# Fitting a nanobody to the strands of Protein veg

A strand surface is an awkward thing to grip. It tends to offer shallow patches rather than a deep pocket, and its backbone is mostly busy hydrogen bonding to itself. This site on Protein veg, from Clostridia, also mixes small and greasy side chains with lysine and arginine, and has an acidic loop nearby. A binder has to cover the nonpolar parts without burying a charge unpaired.

The target sequence: MIKPTKNIADIKQMVKACSYKHVAVRVNLGRNKILSYSGVLSGIYPALFTVKPDDTDFLGKTAYSYSDVLCGSVKIKQIQ

The starting binder, a 112-residue nanobody: EVQLVESGGGLVQAGGSLRLSCVASGISYSDHIGAWYRQPPGNERDWVATITSRKTRYADSVKGRFTVSRDNAKNTLYLQMNSLEPEDTATYYCWDFFNEIWGQGTLVTVSS

Predicted structure:
């Protein structure tokens, strides 16, 4: 087994470091569909976090669990 | 496999212009957030510009002189650099946030 050095606590710390910052979000929707958008990480809660999309016409889920990030279904990266 | 290839660098006189290209394979820029960085000789890599689904953002040092754009048909990001100064001399890299990869870089040298 190669090394998962990440756990839920590590993911929570990473998301907290992006709190209220501009982020890129990538969501694997299954069936070879990827959704990418940018927004502001707007809320941090015990079980999930939220992103306010830059595009007000964005139609999609904008709340994600920390497990979604851990398993790779959602990626969050701070952008400048 | 995702791969980024920068091109368009070269030697240019101060005040001149260059357009850099970053061609991607294995990803689509219509769906991705991309950025340009530069590394001056002997220095750390600095952020230059970011393009998102709706917005572009620029470092203060290049704002008004550089423009980032995207051509989805060619799967290419561009960096248009105008009014170049010797301080812009650097190796320029494109960056894909989601795959966390760099291109090989393209050298821009601005002579006075």
């Amino acid at each position: 087994m190669i090394k998962p050095t990440k756990n839920i606590a590590d993911i929570k710390q990473m998301v907290k470091a992006c709190s209220y910052k501009h982020v890129a979000v990538r969501v694997n929707l299954g069936r070879n569909k990827i959704l990418s958008y940018s927004g502001v990480l707007s809320g941090i809660y015990p079980a999930l976090f939220t992103v306010k999309p830059d595009d007000t016409d964005f139609l999609g889920k904008t709340a994600y669990s920390y497990s979604d990030v851990l398993c790779g279904s959602v990626k969050i990266k701070q952008i400048q | 496999e995702v791969q980024l290839v920068e091109s368009g660098g070269g030697l240019v006189q101060a005040g001149g212009s260059l357009r850099l290209s970053c061609v991607a394979s294995g990803i689509s820029y219509s769906d991705h957030i991309g950025a340009w960085y530069r590394q001056p000789p002997g220095n750390e890599r600095d952020w230059v510009a970011t393009i998102t689904s709706r917005k572009t953002r620029y470092a203060d040092s290049v704002k008004g002189r550089f423009t980032v754009s995207r051509d989805n048909a060619k799967n290419t990001l561009y960096l248009q650099m105008n009014s170049l100064e010797p301080e812009d001399t650097a190796t320029y890299y494109c960056w894909d946030f989601f795959n966390e990869i760099w291109g090989q870089g393209t050298l821009v040298t601005v002579s006075s």

Numbering runs sequentially along each chain, without an antibody scheme. All structures and binding effects here come from computation, not measurement. Each candidate is built on the running best, initially the starting binder, which has no reliably predicted position on the target.

## Candidate 1: T52K and N99Y

There is reason to expect that T52K with N99Y makes binding weaker. CDR2 gains a long positive side chain and CDR3 an aromatic ring. Neither version docks convincingly, so contacts cannot explain the drop.

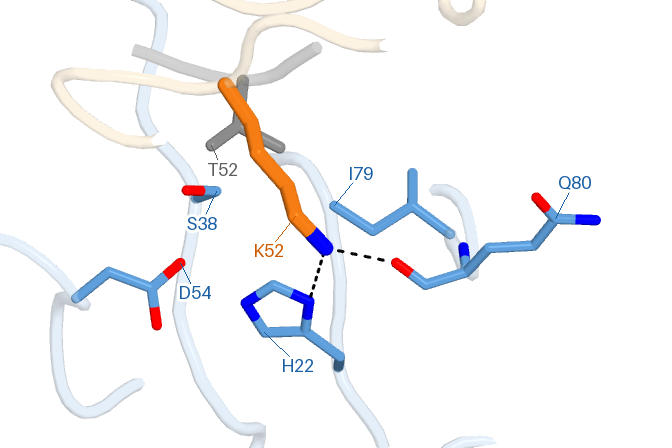
T52K near target H22, S38, D54, I79 and Q80, with the old side chain gray, the new one orange and target residues blue. Throughout, dashed lines are the polar contacts of just the one model drawn; the description keeps to bonds found in a majority of the models.

## Candidate 2: I33E, S53N and F98L

Here's the takeaway for I33E, S53N and F98L: predicted binding deteriorates. CDR1 trades a hydrophobe for an acid, CDR2 gains an amide and CDR3 loses a ring. Placement remains uncertain, and no single substitution can be blamed.

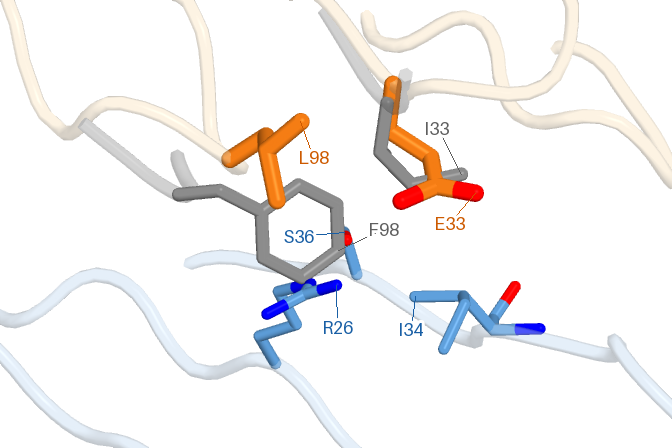
I33E and F98L near target R26, I34 and S36, with the old binder overlaid on the new pose.

## Candidate 3: R54G and F98H

It seems that R54G with F98H is inconsequential for predicted binding. Removing a CDR2 charge and making a CDR3 ring more polar leaves the docking unresolved. The starting binder stays.

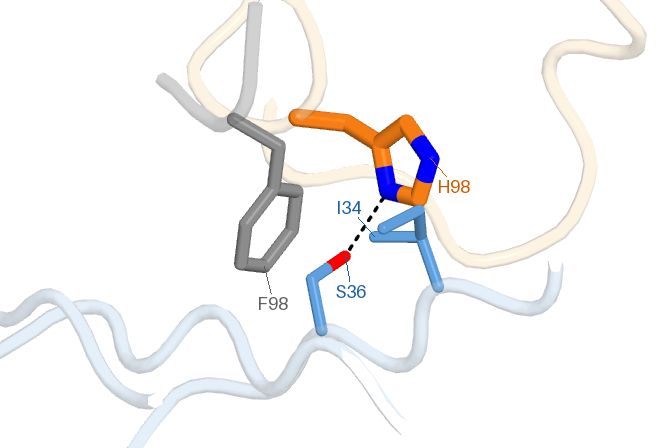
F98H near target I34 and S36, with the old binder overlaid on the new pose.

## Candidate 4: R57T and F98D

The binder with R57T and F98D is a comparable hit to the running best, as modelled. CDR2 loses an arginine and CDR3 gains an acid, but there is still no dependable interface to read. Neither is kept.

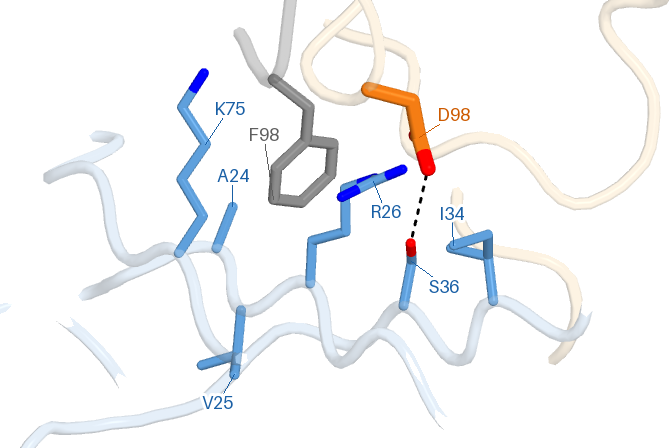
F98D near target A24, V25, R26, I34, S36 and K75.

## Candidate 5: T50S, R57S and F97W

Probably, T50S, R57S and F97W leave the binder holding the target less tightly, according to the prediction. Two CDR2 side chains shrink and a CDR3 ring grows. With no settled pose, the cause is unclear.

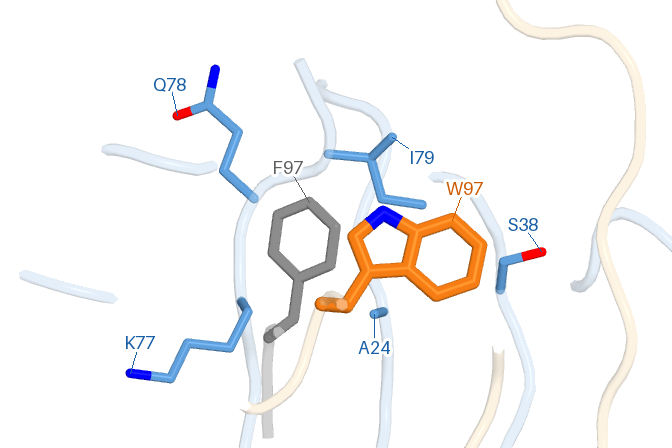
F97W near target A24, S38, K77, Q78 and I79.

## Candidate 6: D31G and R54K

For D31G with R54K, the computed call on binding is favorable, and a credible pose appears. The binder's K54, in CDR2, lies against the target's D54 and D55, a natural setting for a positive side chain. G31, in CDR1, only grazes target S36 and Y37.

Arginine is positive too, so charge alone at position 54 is no explanation. Lysine's slimmer tip may fit better, or glycine may free CDR1 to bend. The pair becomes the running best.

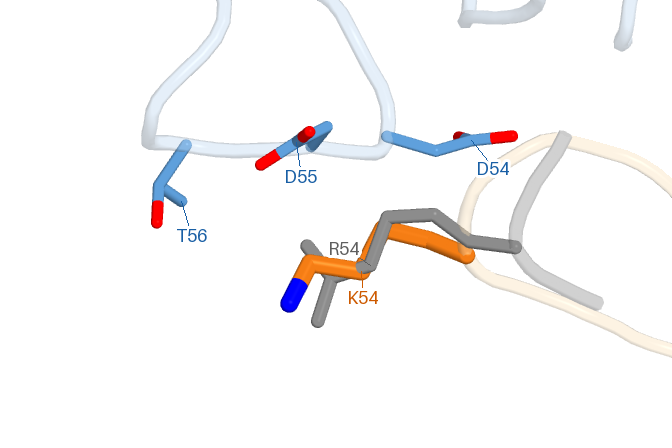
R54K beside target D54, D55 and T56.

## Candidate 7: S53R and F98T

There is reason to expect that S53R with F98T makes binding neither stronger nor weaker. In CDR2, serine only brushes target S38, whereas arginine forms salt bridges with target D55 and D57. In CDR3, F98 gives up a broad patch on target A24, V25, R26, K75 and K77. Its threonine replacement touches I34, hydrogen bonds to S36 and makes a backbone hydrogen bond with R26.

The pose shifts, bringing binder F97 onto target A24 and R26 but breaking binder E100's salt bridge with K77. Gains and losses apparently cancel, and the running best stays.

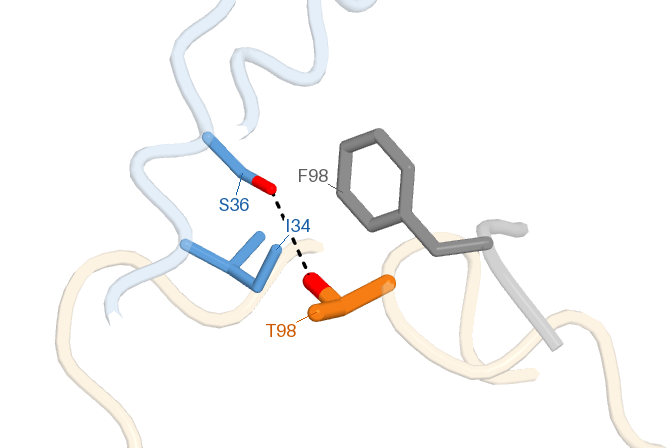
F98T near target I34 and S36, with the old binder overlaid on the new pose.

## Candidate 8: I27L and D96G

Here's the takeaway for I27L with D96G: modelled binding worsens. Beforehand, I27 in CDR1 has no lasting contact and D96 in CDR3 just skims target R26. Afterward, the docking is unreliable. Such sparse contacts explain little, though either residue might support its loop's shape.

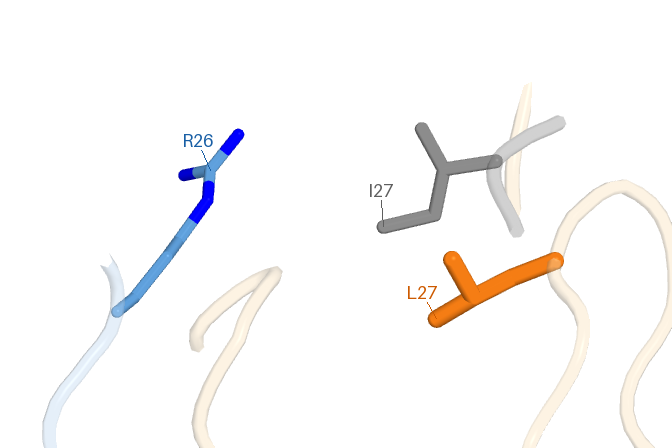
I27L near target R26.

## Candidate 9: E100D

It seems that E100D, placed in the running best, is unfavorable to predicted binding. This CDR3 glutamate forms a salt bridge with target K77, and with aspartate the binder loses its defined pose. The charge is unchanged, so the shorter side chain may struggle to reach its partner in this arrangement.

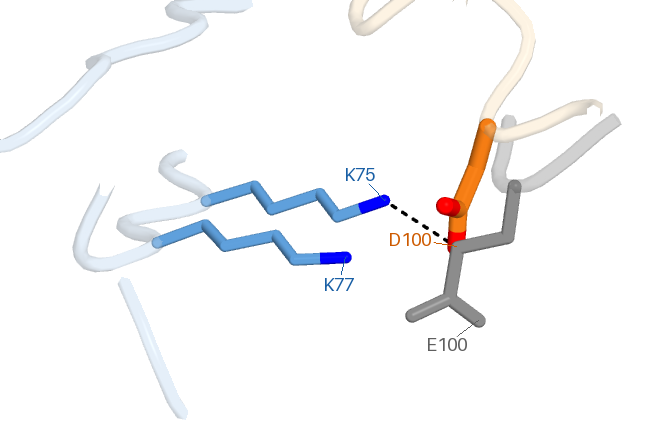
E100D near target K75 and K77.

## Candidate 10: I33Y, K54N and R57N

The binder with I33Y, K54N and R57N is predicted to be a weaker hit than the running best. All three replace contact residues. I33 rests on target A24 and Y37, K54 meets the acidic loop, and R57 hydrogen bonds to target H22 and the backbone of Q80. No clear pose survives. Crowding by tyrosine and the loss of two positive charges are both plausible causes.

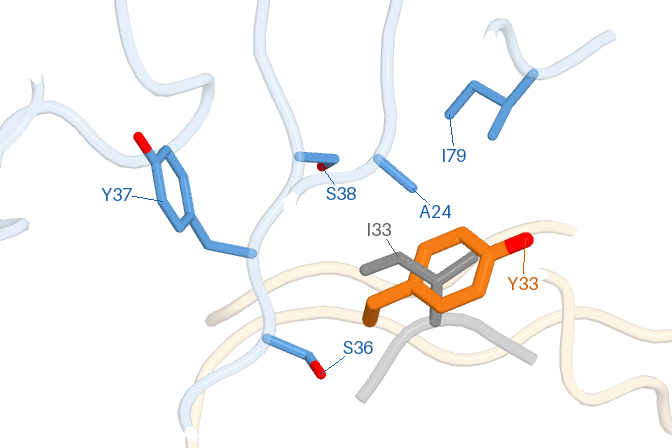
I33Y near target A24, S36, Y37, S38 and I79.

## Candidate 11: T56L, R57L and F98D

Probably, T56L, R57L and F98D leave the binder gripping more tightly, going by the prediction. Position 56 stays clear of the target. L57 exchanges arginine's hydrogen bonds for contact with target H22 and I79, a good greasy partner for leucine. D98 leaves phenylalanine's broad patch and hydrogen bonds to target S36.

The binder shifts. Its T50 now meets target I79 and hydrogen bonds to that residue's backbone, while its W95 settles against K77. Binder F97 leaves I79, and E100 loses its bridge to K77. F98D brought no gain in candidate 4, so the benefit may depend on its companions or on the changed background. All three carry forward.

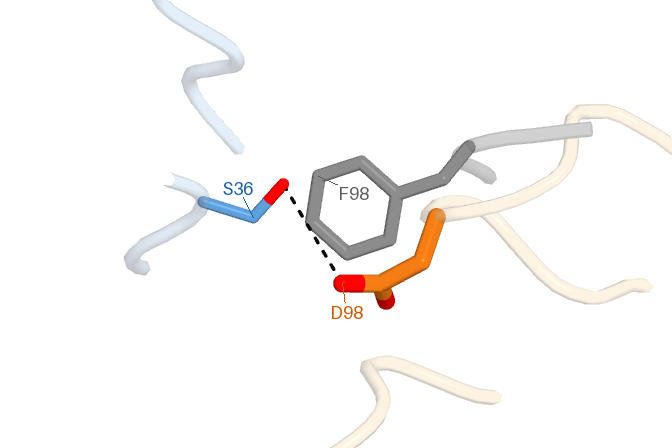
F98D near target S36, with the old binder overlaid on the new pose.

## Candidate 12: S28T, S30D, H32R and E100D

For S28T, S30D, H32R and E100D together, the computed call is strongly favorable. None of the three CDR1 positions holds a steady contact before or after. Binder E100 now pairs with target K75, and D100 preserves that salt bridge.

The gains lie elsewhere: binder W95 reaches target I79, and F97 adds contact and a backbone hydrogen bond with K75. The loops may sit better, but no single substitution can claim the credit. E100D hurt in candidate 9, where its partner was K77, so its effect seems to depend on context. All four are kept.

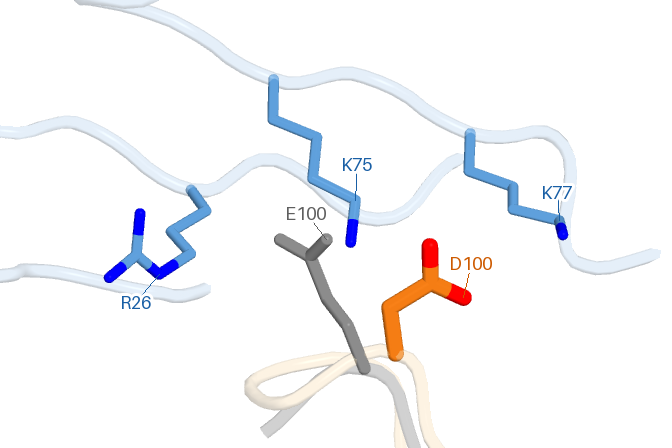
E100D near target R26, K75 and K77.

## Candidate 13: G34M

There is reason to expect that G34M makes binding stronger. Neither residue at this CDR1 position stays in contact with the target. However, the binder's framework W47 gains a hydrogen bond to the backbone of target I79, while binder K54 loses a salt bridge with D55. Methionine may fill space within the nanobody and steady its binding face. It joins the running best.

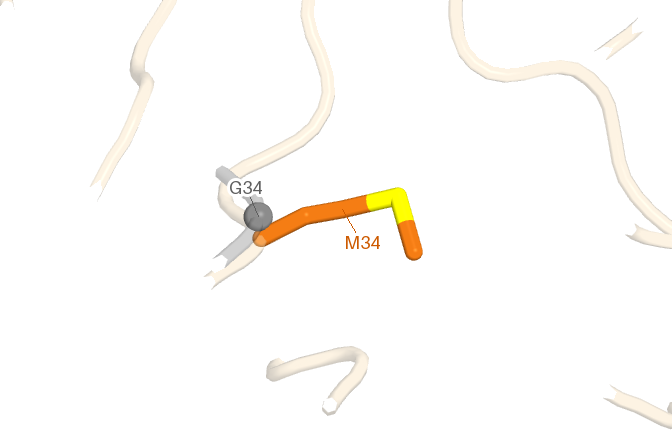
G34M, with no target residue close enough to be drawn.

## Candidate 14: I33L, T52V and K54S

Here's the takeaway for I33L, T52V and K54S: predicted binding deteriorates sharply. Leucine keeps isoleucine's contacts with target A24 and S38 but loses Y37 and I79. T52 sits against target S38, whereas valine only brushes that strand. S54 no longer reaches the acidic loop.

Binder K55 moves from target D54 to D55, and both W47 and T50 lose their hydrogen bonds to the I79 backbone. Small changes in shape, together with a lost charge, appear to loosen much of the interface.

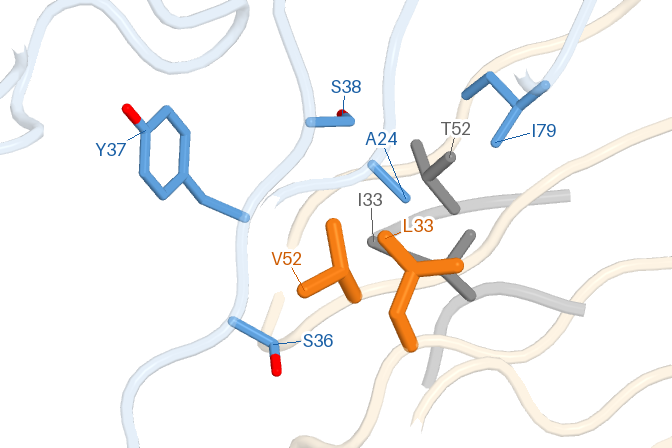
I33L and T52V near target A24, S36, Y37, S38 and I79.

## Candidate 15: K54Y and F97Y

It seems that K54Y with F97Y is highly unfavorable to modelled binding. Binder F97 covers target A24, V25, R26, K75 and K77, and tyrosine adds a hydroxyl that may be hard to accommodate there. K54Y also removes a positive charge beside the acidic loop. The pose becomes uncertain, and either change could be responsible.

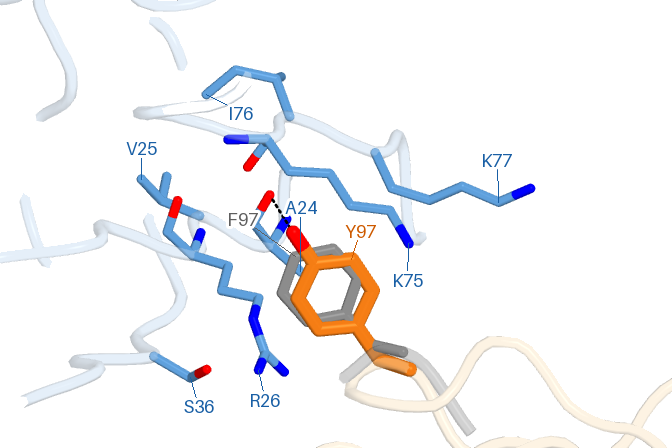
F97Y near target A24, V25, R26, S36, K75, I76 and K77.

## Candidate 16: I33L, W95Y and F97I

The binder with I33L, W95Y and F97I is predicted to be a far weaker hit than the running best. W95, which lies across target K77 and I79, gets a smaller ring, F97 loses its ring, and I33 changes its branching. No trustworthy docking remains, suggesting that this surface needs particular shapes as well as hydrophobicity.

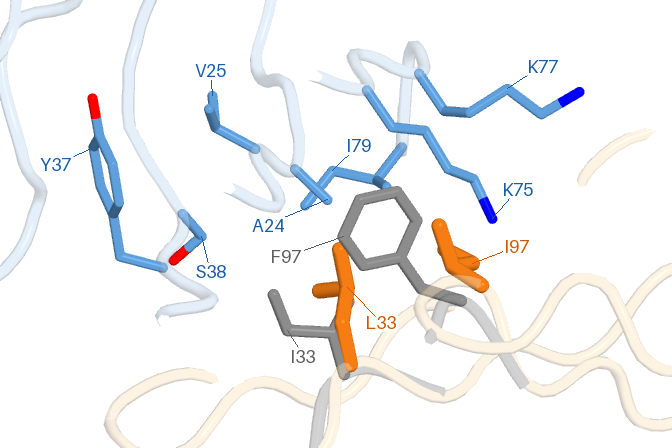
F97I and I33L near target A24, V25, Y37, S38, K75, K77 and I79, with the variant overlaid on the earlier design's pose.

## The final design

Candidate 13 is the overall best, with a confidently modelled interface and far better predicted binding than the start. It carries S28T, S30D, D31G, H32R, G34M, R54K, T56L, R57L, F98D and E100D.

Its sequence: EVQLVESGGGLVQAGGSLRLSCVASGITYDGRIMAWYRQPPGNERDWVATITSKKLLYADSVKGRFTVSRDNAKNTLYLQMNSLEPEDTATYYCWDFDNDIWGQGTLVTVSS

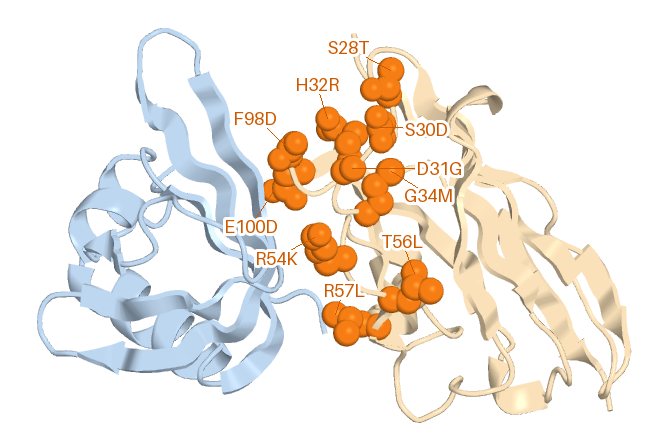
The final complex, with the target pale blue, the binder pale orange and side chains that differ from the start as orange spheres.

## What this target wants

The predictions favor a close wrap around target I79. Binder I33, W47, L57 and W95 supply nonpolar surface, while W47 and T50 hydrogen bond to its backbone. Alongside, phenylalanine at binder position 97 spans target A24 to R26, K75 and K77, whose long side chains offer hydrocarbon stems for a ring to rest on.

At the edges, they favor binder lysines 54 and 55 by the acidic loop, threonine 52 against target S38, and a small hydrogen-bonding residue, D98, facing target S36. Positions without direct contact also count, as methionine 34 shows.

They disfavor reshaping binder I33, W95 or F97 and removing the charge from K54, though these warnings all come from combined substitutions. Extra salt bridges do not guarantee a predicted gain, and the length of the acid at position 100 is best judged in the pose at hand.